Biochemist: Our starting design is a 118-residue nanobody against a YlxR family protein from Arthrobacter.

Target: MQQRAPEAAPPQRTCIGCRRREDQAVLLRLAVEEIGGVATVVVDPVRRRPGRGAWMHHEPECVELAVKRHAFGRAFRAKVDSSAVVDQFRAHDEAATTAGPRHTNRPT

Starting design: EVQLVESGGGLVQPGRSLTLSCAASGFTFPIPRMGWYRQAPGKQRELVAAIWGSIGDEADSVKGRFTISRDNAKNSIYLQMNSLRPEDTALYYCAAVSGYRYSPRYYWGQGTQVTVSS

How does the binder sit?

Structural biologist: All structures and binding outcomes here are computed, not measured. Numbering runs sequentially along each chain, without an antibody scheme. In CDR2, Trp52 lies against target Val26, Leu27, Leu28, Pro45 and His58, while Asp57 and framework Asp60 form salt bridges with target Arg48. CDR3 covers target Asp23, Ala25 and Val26. This is our first reference, the best design so far, on which replacements are made.

Biochemist: What would you anticipate from Arg101Asp in CDR3?

Structural biologist: A predicted decline. Arg101 has no steady target contact, yet reversing its charge leaves the binder without a reliable placement. The contacts don't explain why.

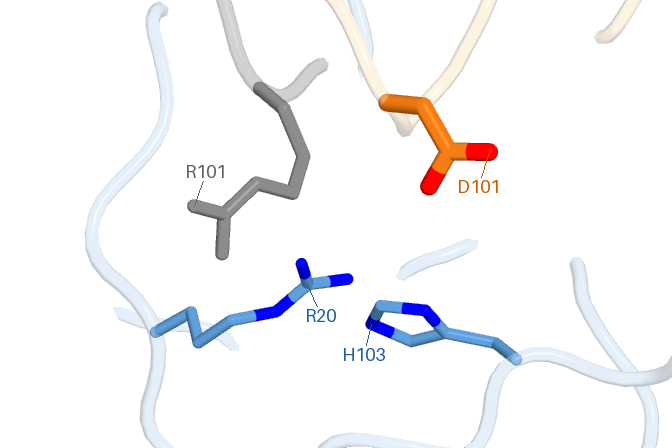
Arg101Asp, with the old side chain gray, the new one orange, and target Arg20 and His103 blue. Throughout, dashed lines are the polar contacts of just the one model drawn; some don't hold up in repeat predictions, and the text doesn't count them.

Biochemist: Is Pro104Arg likely to gain or lose affinity?

Structural biologist: It is predicted to lose. This CDR3 proline rests on target Asp23 and Val26, and with arginine the pose becomes uncertain. The ring may supply both fit and loop rigidity.

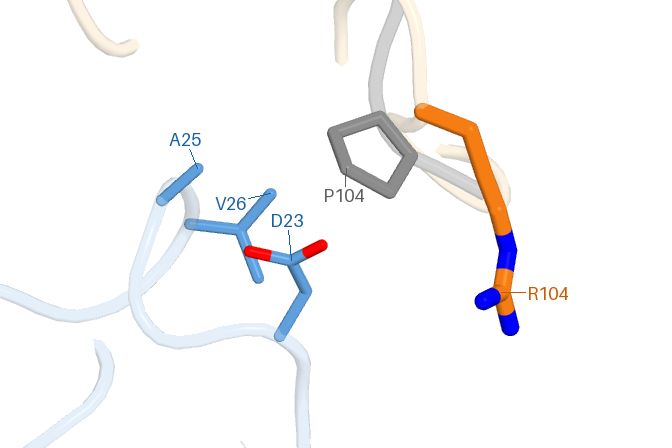
Pro104Arg with target Asp23, Ala25 and Val26.

Biochemist: How would you label Ala50Tyr, Trp52His, Gly99Lys and Tyr100Lys together?

Structural biologist: Detrimental in the prediction, with no dependable pose. Ala50 and Trp52 both meet target Pro45, whereas the two CDR3 residues lack steady contacts. Disturbed CDR2 packing is plausible, but no replacement is isolated.

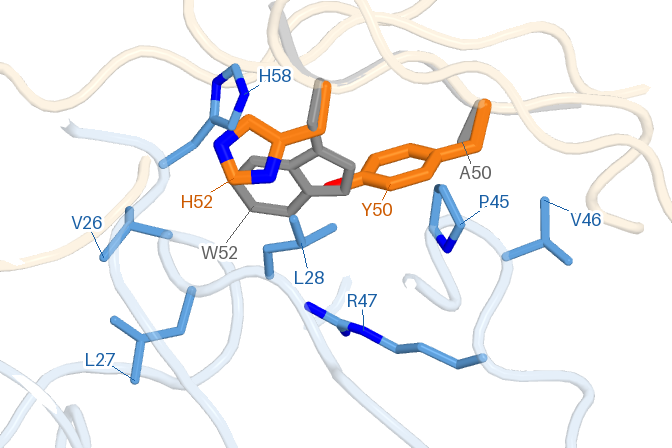
Trp52His and Ala50Tyr with target Leu28, Pro45 and His58.

Biochemist: Do Gly53Thr, Arg101Pro and Pro104Arg make the binder less effective?

Structural biologist: Yes, less effective as modelled, and its placement is unclear. Gly53 only grazes target His58 and His92, and Arg101 has no steady partner. Pro104Arg, already unfavorable alone, may be enough to explain it.

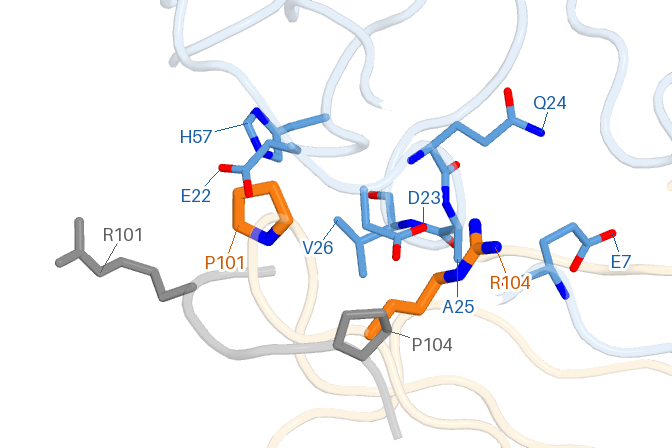
Arg101Pro and Pro104Arg with target Glu22, Asp23 and Val26.

Biochemist: What is the impact of Asp57Arg, Glu58Arg and Tyr100His?

Structural biologist: Negative, most likely; no convincing complex is predicted. Binder Asp57 pairs with target Arg48 and binder Glu58 brushes it, so two arginines there could be repelled. Tyr100 has no steady contact to lose.

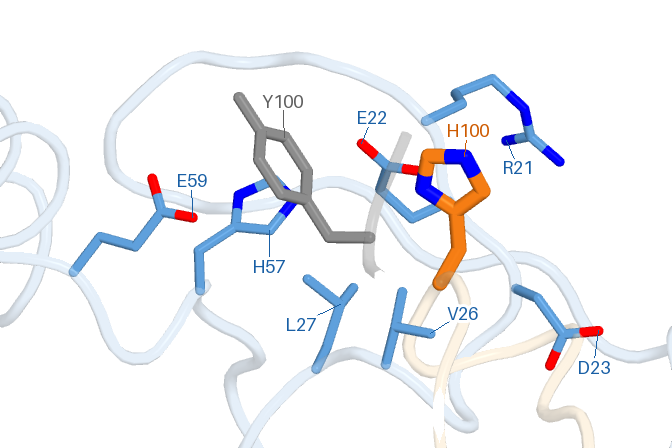
Tyr100His with target Glu22, His57 and Glu59.

Biochemist: What would you expect from Val97Ala?

Structural biologist: A large predicted improvement, making this the reference. Valine in CDR3 packs against target Ala25; alanine only skims it and Val26. The binder shifts: its Pro30 reaches target Ala96, its Pro32 meets target His58, and its Arg33 hydrogen-bonds to the target's Pro45 backbone. Trp52 leaves target Val26 and Leu27. The benefit may come from this repositioning.

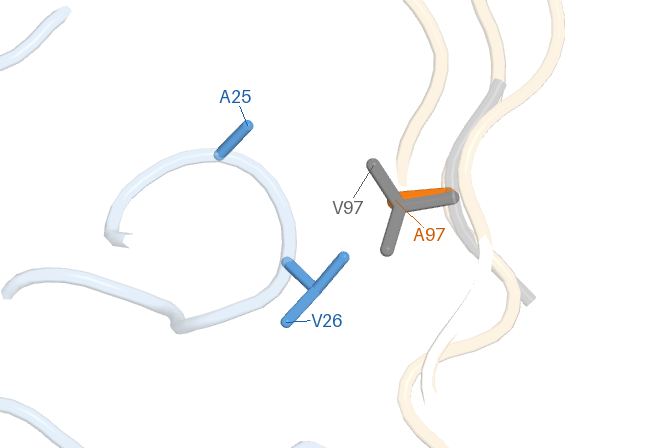
Val97Ala with target Ala25 and Val26.

Biochemist: Would Trp52Leu gain or lose affinity?

Structural biologist: It is expected to lose a great deal. Trp52 now nestles among target Leu28, Val43, His58, Gln88, Phe89 and His92. Leucine gives no reliable pose, probably because it cannot fill that broad, partly aromatic pocket.

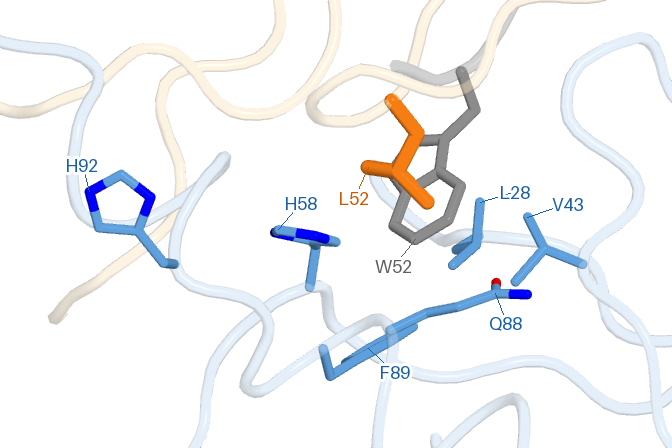
Trp52Leu with target Leu28, Val43, His58 and Phe89.

Biochemist: Is Arg33Phe in CDR1 beneficial, detrimental or neutral?

Structural biologist: Beneficial by prediction, and it becomes the reference. Arginine bonds to the target's Pro45 backbone but sits near the positive target Arg47. Phenylalanine instead packs against target Pro45 and His58, and a shift brings framework Leu47 onto target Arg47. Added packing and reduced repulsion seem to outweigh the lost bond.

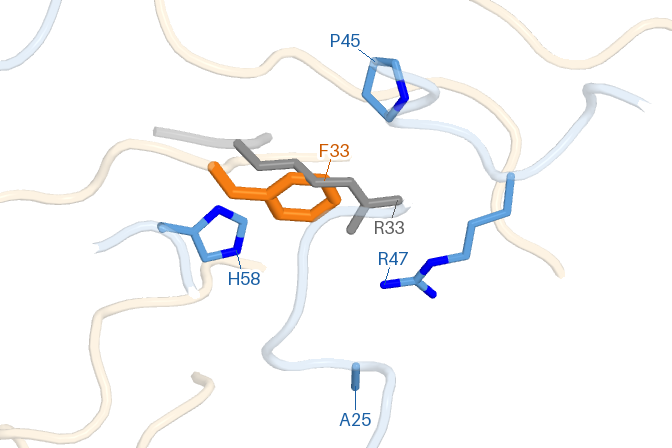
Arg33Phe with target Pro45, Arg47 and His58.

Biochemist: Do Gly26Tyr, Phe33Ile, Arg101Tyr and Tyr106Asn make it less effective?

Structural biologist: Yes, predicted binding falls. Position 26 stays out of contact, and Ile33 trades target Pro45 for Leu28. Tyr101 meets target Arg20 and His57 and makes a backbone hydrogen bond to Glu59, but the salt bridge there is gone. Asn106 loosens contact with target Val26. The shifted binder also loses Leu47's contact with target Arg47 and a hydrogen bond from Trp52 to target His58, so the cause could be shared.

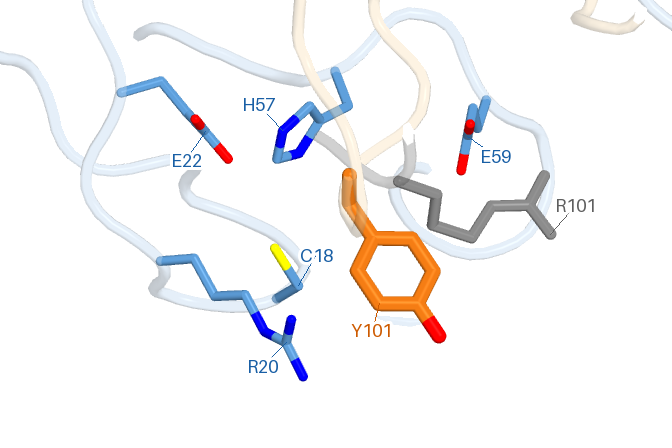
Arg101Tyr with target Arg20, His57 and Glu59.

Biochemist: How would you describe the impact of Trp52Ser?

Structural biologist: Negative, according to the prediction. In a shifted pose, serine still hydrogen-bonds to target His58 but offers none of tryptophan's packing. That bond alone appears insufficient.

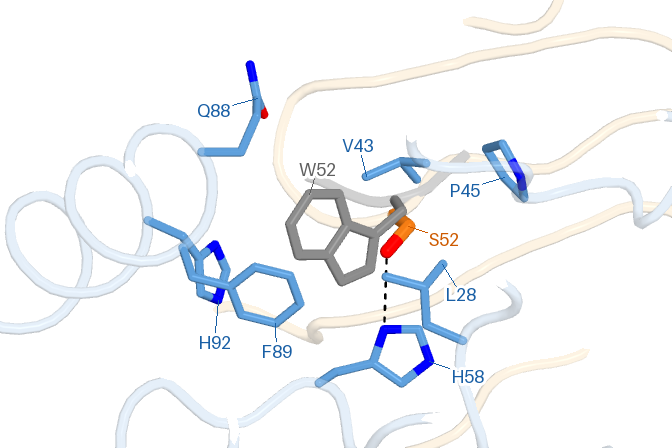
Trp52Ser with target Leu28, His58 and Phe89.

Biochemist: What do you anticipate from Phe33Asn, Ala50Val and Arg105Phe?

Structural biologist: A steep predicted decline, with no trustworthy pose. Phe33 and Ala50 both lean on target Pro45, while Arg105 hardly reaches target Val26. Losing a ring or crowding that proline could be responsible.

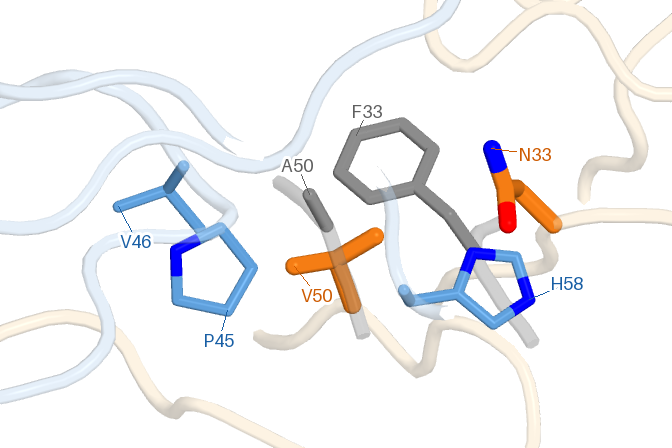
Ala50Val and Phe33Asn with target Pro45, Val46 and His58.

Biochemist: Should Trp52Val gain or lose affinity?

Structural biologist: It loses heavily in the model. Valine touches target Leu28, Val43 and Pro45 but misses His58, Gln88, Phe89 and His92. As the binder moves, Phe33 leaves target Pro45 and Leu47 leaves target Arg47. Being hydrophobic is apparently not enough here.

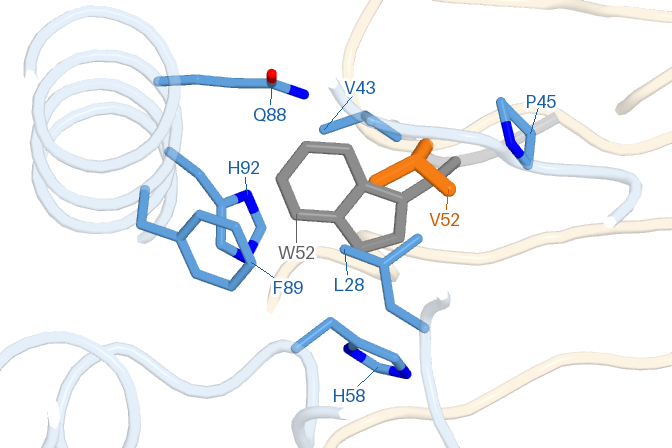
Trp52Val with target Leu28, Val43, Pro45 and His58.

Biochemist: Which label suits Ala50Trp?

Structural biologist: Strongly detrimental, as computed. Alanine's methyl group fits against target Pro45 and Val46. Tryptophan yields no credible placement, presumably for lack of room.

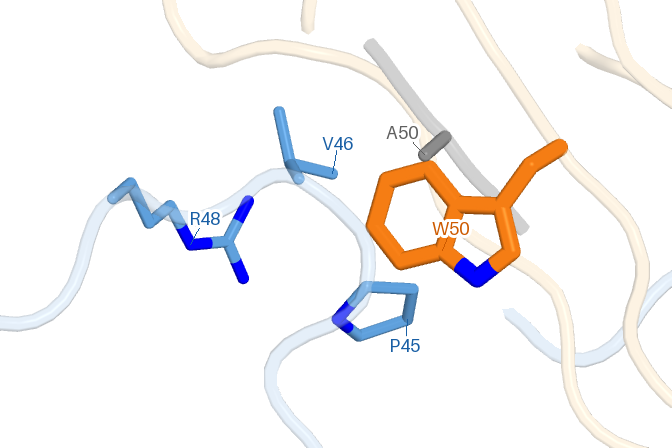
Ala50Trp with target Pro45, Val46 and Arg48.

Biochemist: Do Phe33Tyr, Tyr100Ser and Arg105Asn make the binder less effective?

Structural biologist: No, it is predicted to be more effective, and all three enter the reference. The pose shifts, with Tyr33 keeping the ring contacts to target Pro45 and His58 and adding a hydrogen bond to the Pro45 backbone. Ser100 only brushes target Glu59, where tyrosine packs, and position 105 remains marginal. The new bond is an attractive explanation, though not an isolated one.

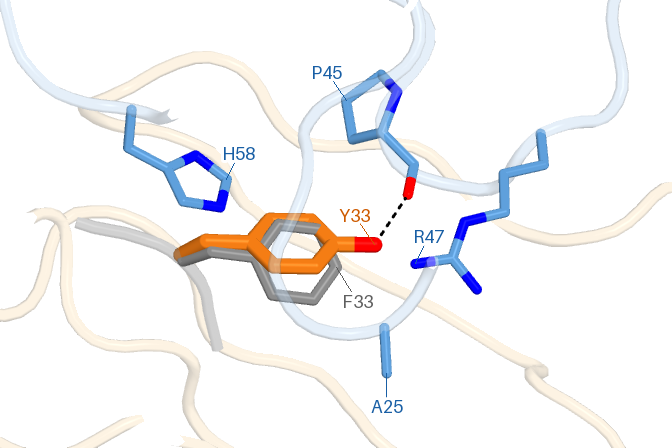
Phe33Tyr with target Pro45, Arg47 and His58.

Biochemist: What impact do Gly26Asn, Asp57Tyr and Arg101Gly have?

Structural biologist: A strongly negative predicted one, leaving the pose uncertain. Gly26 has no steady contact, but Asp57 pairs with target Arg48. Arg101 by now lies along target Cys18, His57 and Cys62 and forms salt bridges with Glu59 and Glu61. Removing both charged anchors is the likely cost.

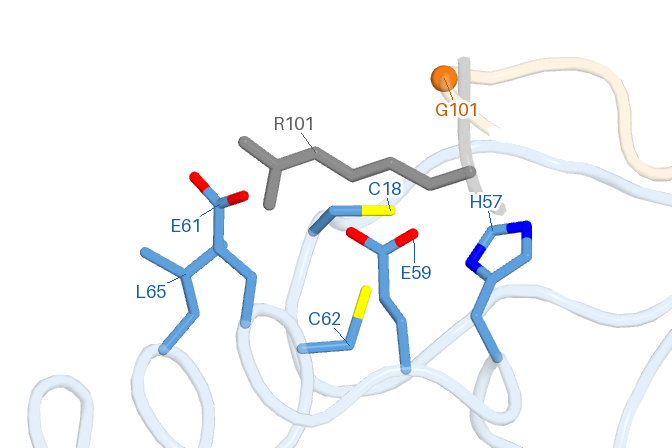
Arg101Gly with target Cys18, His57, Glu59 and Glu61.

Biochemist: What would you expect from Phe29Ser, Gly53Tyr, Ala97Val and Tyr106Leu?

Structural biologist: A predicted improvement, giving a new reference. Tyr53 packs against target His92, which glycine scarcely reaches. The pose shifts, the restored Val97 meets target Val26 and His58, and Pro104 gains target His57. Leu106 eases off target Ala25 and Val26, while position 29 stays out of contact. No single replacement can take credit, but the preferred size at 97 may depend on the pose.

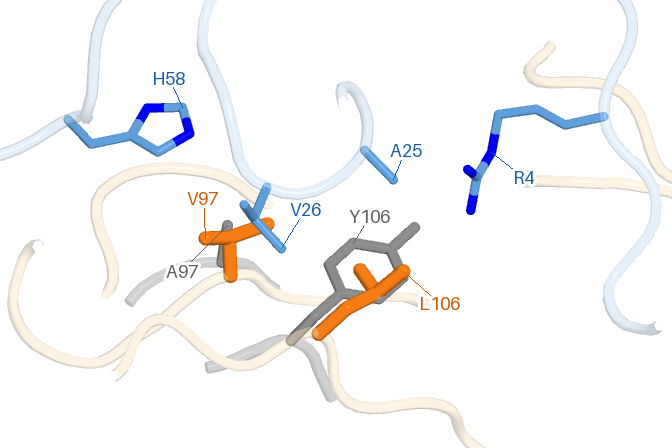
Ala97Val and Tyr106Leu with target Ala25, Val26 and His58.

Biochemist: Would Tyr53Gly, Ile55Val and Ser100Tyr gain or lose affinity?

Structural biologist: They are predicted to lose, so the reference stands. Val55 gains packing against target Val43, where isoleucine only grazes Pro45 and Gln88. However, Gly53 gives up most contact with target His92, and Tyr100 loses serine's faint touch on target Glu59. The missing ring at 53 may matter most.

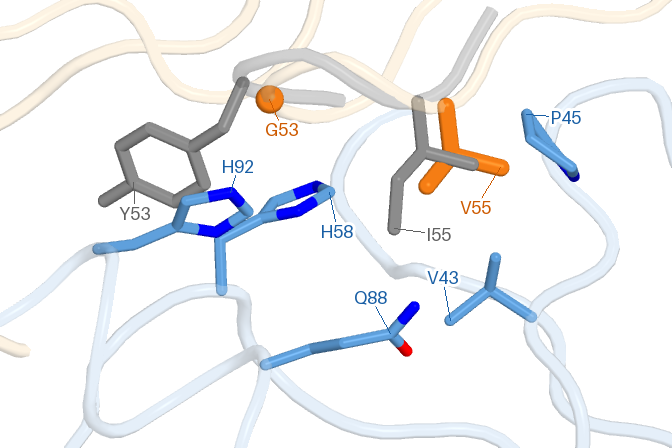
Ile55Val and Tyr53Gly with target Val43, Gln88 and His92.

Biochemist: Which design is best overall?

Structural biologist: The one carrying Phe29Ser, Arg33Tyr, Gly53Tyr, Tyr100Ser, Arg105Asn and Tyr106Leu, with position 97 back at valine. Its interface is confidently modelled, and its predicted binding is far better than the starting design's.

Its sequence: EVQLVESGGGLVQPGRSLTLSCAASGFTSPIPYMGWYRQAPGKQRELVAAIWYSIGDEADSVKGRFTISRDNAKNSIYLQMNSLRPEDTALYYCAAVSGSRYSPNLYWGQGTQVTVSS

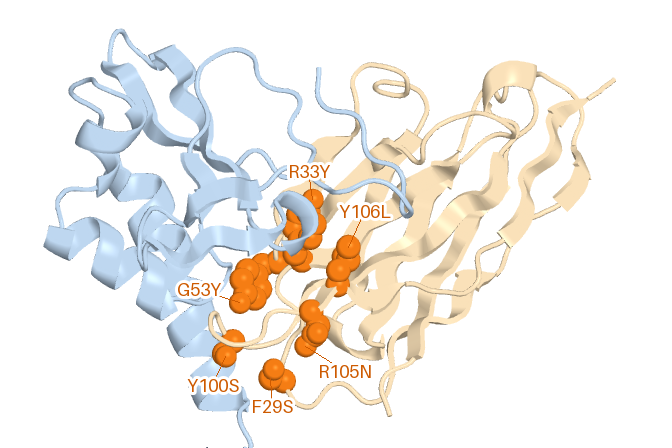
The final complex, with the target pale blue, the binder pale orange, and side chains that differ from the start as orange spheres.

Biochemist: So what does this target want from a binder?

Structural biologist: The predictions most clearly favor tryptophan at 52, filling the pocket around target Leu28, Val43, His58 and Phe89. Against target Pro45, they favor a small alanine at 50 and an aromatic ring at 33, with tyrosine also bonding to the backbone. They support Asp57 and Arg101 opposite target Arg48 and the Glu59 and Glu61 pair, respectively, along with Pro104 against target Val26. Tyr53 against target His92 looks useful, though it only ever changes alongside other residues. They disfavor shrinking residue 52, enlarging 50, putting arginine at 104, and removing or reversing the charges at 57 and 101.